# Fitting a nanobody to a sugar-transport EIIA domain

## The target and its site

The target is the phosphoenolpyruvate-dependent sugar phosphotransferase system EIIA 2 protein from the bacterium Selenomonas, possibly a single domain of it. Proteins of this family help pass phosphate from phosphoenolpyruvate to sugars as bacteria take them up. The structures here are models, and the effects on binding are computed from them; nothing has been tested at the bench.

Target sequence: MFHENQIVFLEDSFSSKNEVIHHLTHRENSAVRDADQYERDVLEREASFATYTIDGVAMPHAKSEGVSTPFVAFARLKTPVRWGTEEGEDARMVFLIGVPKVGSTADNNLHLKILAALSKKLIHDEFRAQLSTANSTKDIYALLQEIEGAF

The binder is a nanobody, a single antibody domain that reaches its target mainly through three loops, CDR1, CDR2 and CDR3.

Starting binder sequence: DVQLVESGGGLVHPGGSLRLSCAASGRTSDILTMGWFRQAPGKDREFVAAILLIDGKTYYADSVQGRFTISRDNDKNSVYLQMNSLKPEDTAVYYCAALERLLGPLDEDEVNYWGRGTQVTVSS

A model of the two together, with the target as the first chain:
């Protein structure tokens, strides 16, 4: 679910959250078979209600036919990007989440389990501080593996 | 598991007010966000308001911003929706929602637990 090649430190200045989502959905990712479809689904979900949560964290996500296997990507932005609707709701850390669209059953709630597992870690100031101050993608990957072990 | 019980619905004239309550019971330790959705006859269920239980940050649909206020009881797993300046278009069944995540409610597919709903009717 987590892979080190899906962790990135982005130095670019993005003008909007849609530009960040476009960038992240189109990075090389073996879990994504149709990046355009996945991007459309993420943007549609984001437009219904912004995924800014707490302390500079955003969690754009979708169930999509463009996703072949579940994944979580992480980006840390050098320049924060407005993600919420209120002043000060700028994202510095972005979790991009994708799961396959495997039918309309309640049993396929993997995206809810991923969001819940991330949330249980992200409520802790110490965990967010570790993510924001880590110096390498390897260190971020090690932190994210703590979440996967909870599945 | 988690049970959500709504109360406070009823009939009110346009411009009136109602206060909805939702109490969560059962395994509530994993609930991080609570909120309200509504469904008018023949329409999809839509987001109304939500509150993060950890810090009280609130979220509102554009259609209710400035008229509705969501709040929480610090000592209970309860949330309230104060609905002011009610309009006929607010007529719906209002559902309490609980989420195991740090996000404002997004769409109904992302809600972990639903209440049974309470009817709100705004009519002259």
């Amino acid at each position: 679910m987590f892979h080190e090649n899906q962790i990135v430190f982005l130095e670019d200045s993005f003008s909007s959250k849609n530009e960040v989502i476009h960038h992240l959905t189109h990075r090389e990712n073996s879990a994504v078979r149709d990046a355009d479809q996945y991007e459309r689904d993420v943007l549609e979900r984001e437009a219904s209600f912004a995924t800014y949560t707490i302390d500079g964290v955003a969690m754009p996500h979708a169930k999509s036919e463009g996703v072949s296997t579940p994944f979580v990507a992480f980006a840390r932005l050098k320049t924060p990007v407005r993600w919420g609707t209120e002043e000060g709701e700028d994202a510095r850390m972005v979790f991009l989440i994708g799961v396959p669209k495997v039918g309309s059953t309640a049993d396929n709630n993997l995206h809810l389990k991923i969001l819940a597992a991330l949330s249980k870690k992200l409520i802790h100031d110490e965990f967010r501080a570790q993510l924001s101050t880590a110096n390498s993608t390897k260190d971020i990957y090690a932190l994210l593996q703590e979440i996967e072990g909870a599945f | 598991d988690v049970q959500l019980v709504e109360s406070g619905g009823g009939l009110v004239h346009p411009g009136g007010s109602l206060r909805l309550s939702c109490a969560a019971s059962g395994r509530t330790s994993d609930i991080l966000t609570m909120g309200w959705f509504r469904q008018a006859p023949g329409k999809d269920r839509e987001f109304v308001a939500a509150i993060l239980l950890i810090d009280g940050k609130t979220y509102y649909a554009d259609s209710v911003q400035g008229r509705f206020t969501i709040s929480r009881d610090n000592d209970k797993n309860s949330v309230y929706l104060q609905m002011n300046s009610l309009k006929p278009e607010d007529t719906a069944v209002y559902y309490c929602a609980a989420l195991e995540r740090l996000l404002g409610p997004l769409d109904e597919d992302e809600v972990n637990y639903w209440g049974r709903g309470t009817q709100v009717t705004v009519s002259s």

Residues in both chains are numbered sequentially from the first one shown, not by an antibody scheme.

The site on the target is mixed in character. One side is a helical surface, where L112, L115, A116, L122 and I123 offer greasy contacts and S119 and K120 add polarity and positive charge. Beside it lies a loop region containing F49, T51, Y52, T53, I54 and M59. Charged residues sit around these surfaces: R45 on a helix, E86 and E89 in loops.

In the starting model, CDR3 of the binder lies across the middle. Its L102 packs on the target's I54, S119, L122 and I123 and makes backbone hydrogen bonds to T53 and S119, while its L103 packs on T51, T53 and M59. L106 lies on R45 and F49, and E110 pairs with R45. From CDR1, D30 forms a salt bridge with K120 and L32 packs on S119 and I123. From CDR2, I54 packs on I123, K57 pairs with E89, and Y59 shares F49 with the framework residue F47.

## D30N

Swap in D30N and the binder is predicted to end up binding just like the baseline, so D30 stays. This CDR1 residue packs on the target's K120 and forms a salt bridge with it. Asparagine is nearly the same size but carries no charge, and in the model it keeps only a slight contact with K120. Elsewhere, the binder's L106 no longer packs on F49. Since the predicted cost is negligible, the salt bridge may contribute little here.

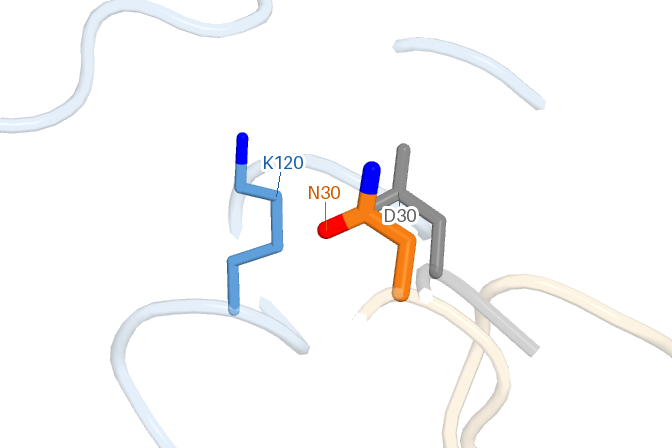
Close-up of D30N beside target residue K120, with the old side chain in gray, the new one in orange and the target in blue. Here and below, any dashes link polar atoms that lie close in one sampled model; only those that persist from model to model count as bonds in the text.

## D109E

The D109E variant is predicted to engage the target more strongly than the baseline does, and E109 is carried forward. Position 109 is in CDR3, where aspartate has only a marginal contact with the target's L112. Glutamate keeps the negative charge, adds one carbon of length, and has the same marginal contact. The one other change listed is a loss, as L106 stops packing on F49. These contacts do not explain the gain.

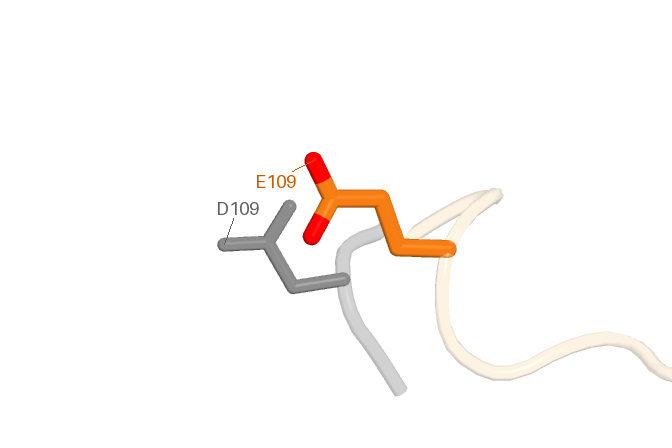
Close-up of D109E, with no target residue close enough to be drawn.

## L52K

Mutant L52K; target binding is predicted to be enhanced, and K52 joins E109 in the baseline. In CDR2, leucine 52 only grazes the target's T53 and I54. The lysine side chain instead makes a hydrogen bond to the backbone of T53, something a hydrocarbon side chain cannot do, and this may account for part of the gain.

The surroundings change too. The binder's I54 now packs on the target's I54, K57 gains a salt bridge with E86, and L102 packs on T53 while giving up its backbone hydrogen bond to that residue.

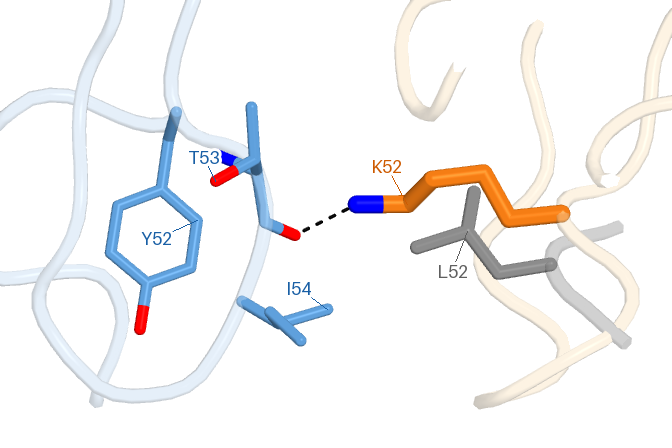
Close-up of L52K with target residues Y52, T53 and I54.

## L102P

Taken on its own, L102P appears, by prediction, to disfavor binding strongly, and L102 is retained. This CDR3 leucine packs on the target's T53, I54, S119 and I123 and makes a backbone hydrogen bond to S119. Proline has a smaller, ring-shaped side chain; in the model it has only light contact with T53, I54 and S119, and the hydrogen bond is gone.

Neighboring contacts go as well: D30 leaves K120, L32 leaves S119, and L103 leaves L115. E110 packs on R45 and gains a hydrogen bond to H61, but this does not make up the loss. Proline probably fills the greasy surface too poorly.

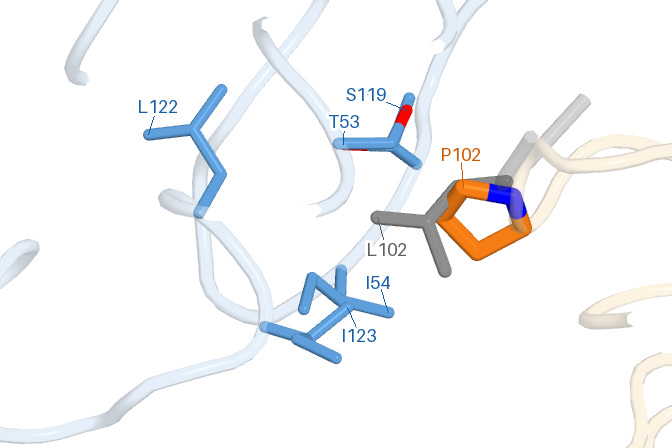
Close-up of L102P with target residues T53, I54, S119, L122 and I123.

## L103R

Under L103R, the interface with the target is predicted to become much weaker, and the baseline keeps L103. Leucine 103, next along CDR3, packs on the target's T51, T53, M59 and L115. With arginine in its place, the model gives no placement reliable enough to read contacts from. A likely reason for the drop is that a long, positively charged side chain is a poor match for a spot that leucine fills with greasy packing.

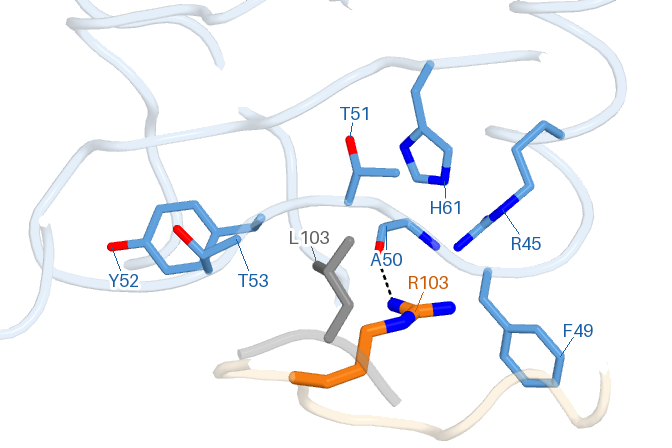
Close-up of L103R with target residues R45, F49, A50, T51, Y52, T53 and H61.

## L103G

Binding of the binder after L103G is predicted to be worse than that of the baseline, so L103 remains. Glycine has no side chain to offer T51, T53, M59 or L115, and no lasting contact with the target survives at this position.

The neighborhood loosens too. The binder's I54 no longer packs on the target's I54, and L102 loses its packing on S119. R101 comes near the target's R45, placing two positive charges close together, while E110 gains a hydrogen bond to H61. The simplest inference is that the missing leucine side chain leaves greasy surface uncovered.

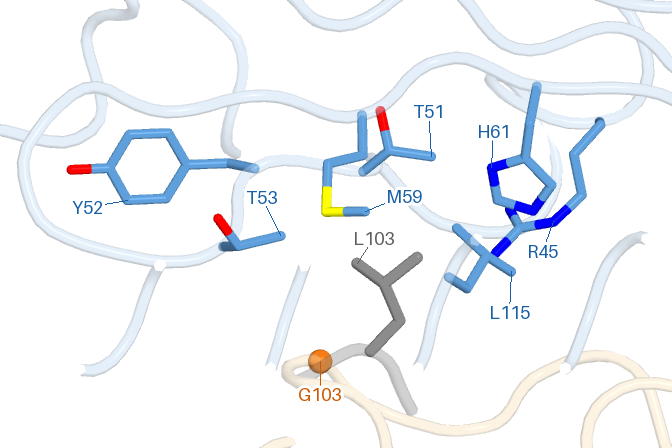
Close-up of L103G with target residues R45, T51, Y52, T53, M59, H61 and L115.

## L103V

Swap in L103V and the binder is predicted to end up a weaker one; leucine holds its place. Valine is also greasy, but one carbon shorter. The modeled binder shifts on the target, and V103 is left with a faint contact to Y52 in place of leucine's packing on T51, T53, M59 and L115.

The shift brings some new contacts, with Y59 making a hydrogen bond to E89 and P105 packing on F49. It also moves R101 toward the like-charged R45, separates the binder's I54 from the target's I54, and costs L102 its packing on T53 and S119. Greasy character alone seems not to be enough here; valine may simply be too short.

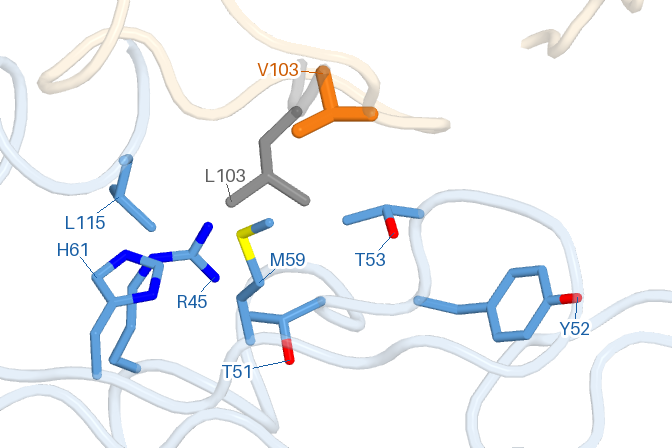
Close-up of L103V with target residues R45, T51, Y52, T53, M59, H61 and L115.

## L106S

The L106S variant is predicted to engage the target as strongly as the baseline does, and L106 is left in place. In the current model this CDR3 leucine packs on the target's S48 and F49. Serine is smaller and polar; it gives up both contacts, and instead packs on R45 and makes a hydrogen bond to it. One kind of contact may be compensating for the other.

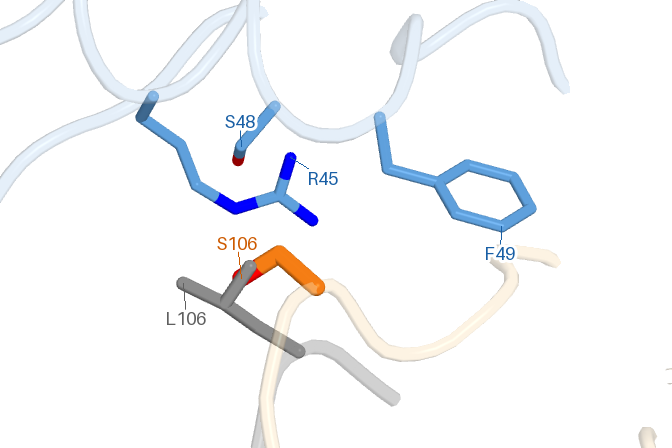
Close-up of L106S with target residues R45, S48 and F49.

## K52H

Mutant K52H; target binding is predicted to be preserved, and K52 stays in the baseline. Lysine 52 reaches the backbone of T53 with a side-chain hydrogen bond. Histidine packs on T53 without that bond.

Around it, D55 begins to pack on the target's I54, while the binder's I54 leaves that residue, K57 loses its salt bridge with E86, and L102 stops packing on T53. Histidine's contact with T53 may stand in for the lysine's hydrogen bond, though with so many small changes the balance is hard to assign.

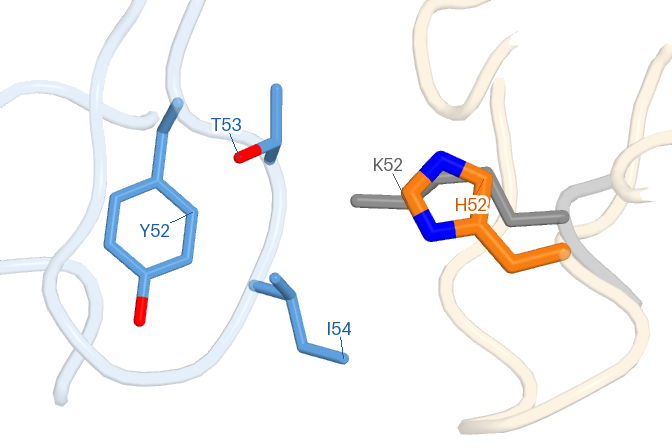
Close-up of K52H with target residues Y52, T53 and I54.

## G104F

Taken on its own, G104F appears, by prediction, to favor binding, and F104 enters the baseline beside E109 and K52. Glycine 104, in CDR3, has no side chain and merely brushes the target's R45. Phenylalanine packs on F49, an exposed aromatic residue on the target. The likely benefit is added greasy, aromatic contact where the binder previously offered almost nothing.

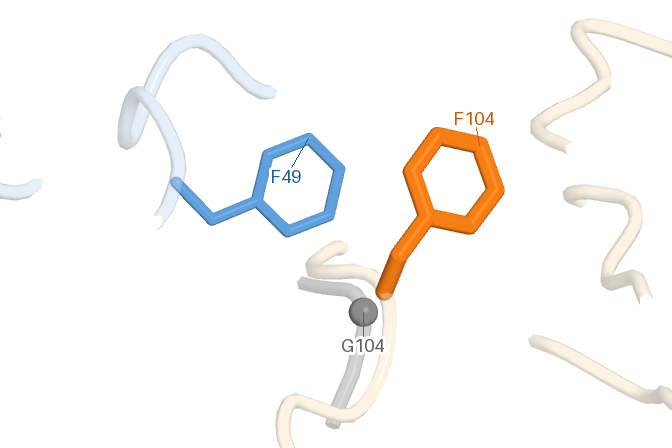
Close-up of G104F with target residue F49.

## L103E

Under L103E, the interface with the target is predicted to become much weaker, and L103 is kept. Glutamate still packs on L115 but loses T51, T53 and M59. L106 gains packing on S48, which is small compensation. A negative charge probably suits this greasy contact poorly.

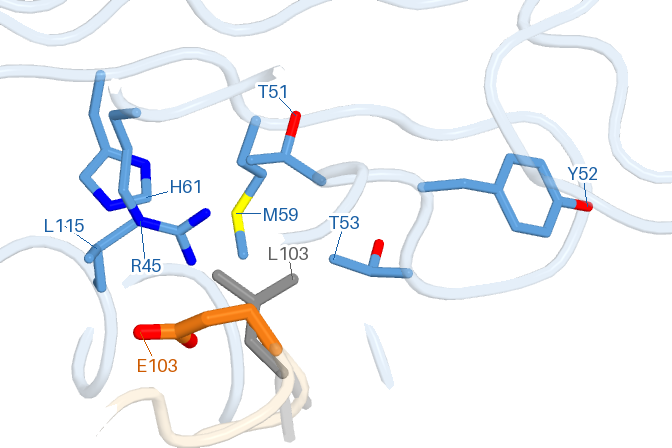
Close-up of L103E with target residues R45, T51, Y52, T53, M59, H61 and L115.

## L102S

Binding of the binder after L102S is predicted to be far worse than that of the baseline, which retains L102. Leucine here packs on T53, I54, S119 and I123 and holds S119 with a backbone hydrogen bond. With serine, the model offers no dependable arrangement to compare. Serine is small and polar, so it probably cannot replace leucine's greasy contact with I54 and I123.

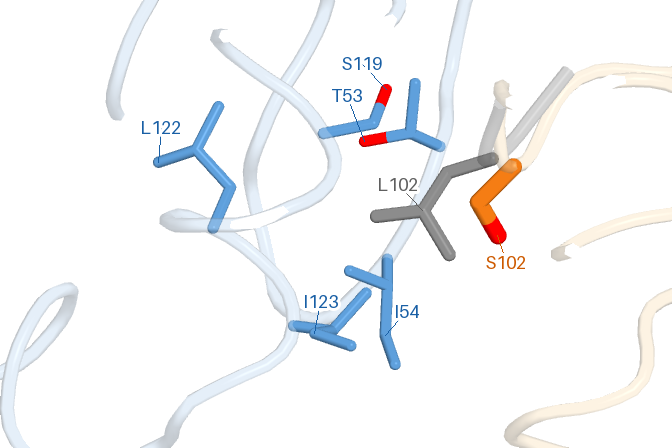
Close-up of L102S with target residues T53, I54, S119, L122 and I123.

## F104L

Swap in F104L and the binder is predicted to end up a weaker one, so F104 stays. Both side chains pack on the target's F49, and the listed contacts do not separate them. Leucine is smaller and lacks an aromatic ring, which may make it a less suitable partner for F49.

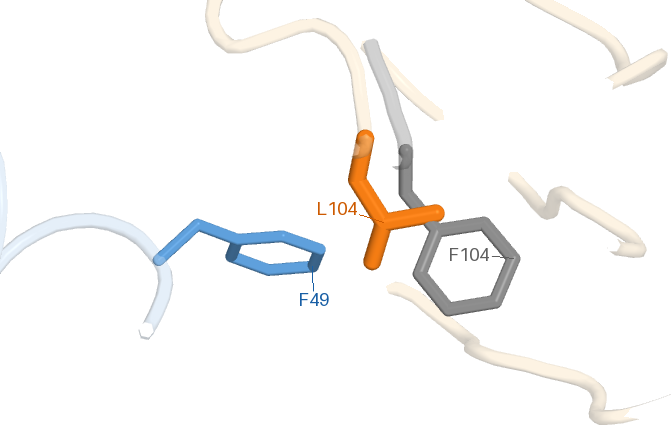
Close-up of F104L with target residue F49.

## Y59K

The Y59K variant is predicted to engage the target more strongly than the baseline does, and K59 is carried forward. Tyrosine 59, in CDR2, packs on F49, and lysine does the same, so the direct contact offers no explanation.

The differences lie in CDR3: L106 packs on S48 rather than R45, and E110 forms a salt bridge with R45. That pairing of opposite charges may help, but how a swap at position 59 would bring it about is not clear from the model.

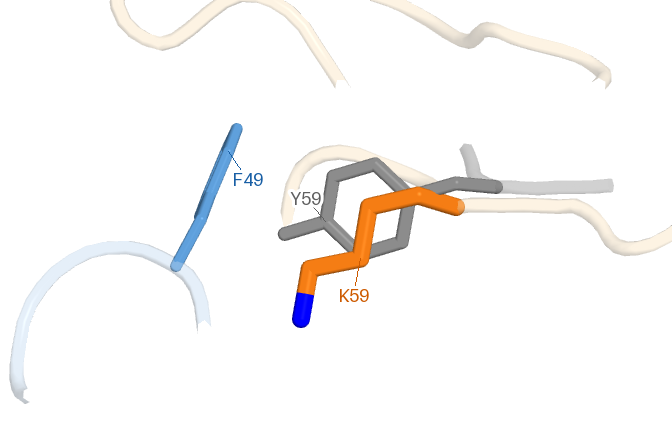
Close-up of Y59K with target residue F49.

## L103R on the K59 background

Mutant L103R, now alongside E109, K52, F104 and K59; target binding is predicted to be greatly diminished, and L103 stays. As before, leucine packs on T51, T53, M59 and L115, and arginine yields no placement firm enough to interpret. The improved surroundings do not rescue it, which fits the idea that a positive charge is unwelcome at this position.

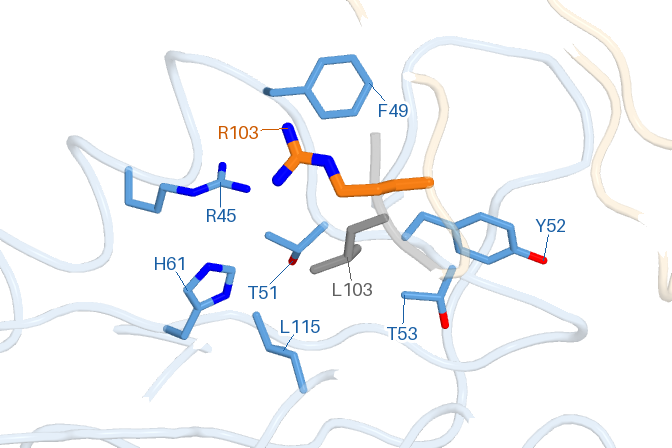
Close-up of L103R on the newer baseline with target residues R45, F49, T51, Y52, T53, H61 and L115.

## The final design

The best design carries D109E + L52K + G104F + Y59K, and its binding is predicted to be far better than that of the starting binder.

Final binder sequence: DVQLVESGGGLVHPGGSLRLSCAASGRTSDILTMGWFRQAPGKDREFVAAIKLIDGKTKYADSVQGRFTISRDNDKNSVYLQMNSLKPEDTAVYYCAALERLLFPLDEEEVNYWGRGTQVTVSS

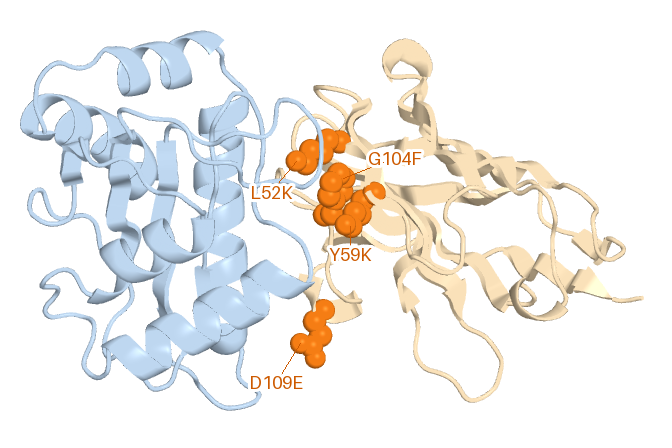
The whole final complex, with the target in pale blue, the binder in pale orange, and the side chains that differ from the start as orange spheres.

## What this target wants from a binder

The predictions favor a greasy center in CDR3. At position 102 they favor leucine, which packs on T53, I54, S119, L122 and I123 in the final model; proline and serine are both predicted to be far worse. At position 103 they again favor leucine, against T51, T53, M59 and L115. Glycine and the shorter valine are predicted to weaken binding there, and the charged arginine and glutamate to weaken it greatly. Both size and greasy character seem to count.

F49 favors an aromatic partner at position 104, where phenylalanine is predicted to outdo both glycine and leucine. Lysine at 59 also packs on F49 and is predicted to improve on tyrosine, for reasons the contacts leave open.

At position 52, the predictions favor a side chain that can engage T53. Lysine is predicted to improve on leucine, and histidine to match lysine. Glutamate at 109 is favored over aspartate, again without a visible cause.

Other positions look more tolerant. Asparagine can replace aspartate at 30, and serine can replace leucine at 106, with little predicted effect. The final model also shows K57 paired with E89, E110 paired with R45, and L32 and I54 packing on the greasy surface, but no swap tests these residues directly, so their individual worth remains unknown.

What the predictions advise against is putting charge at 103, or trimming the leucines at 102 and 103.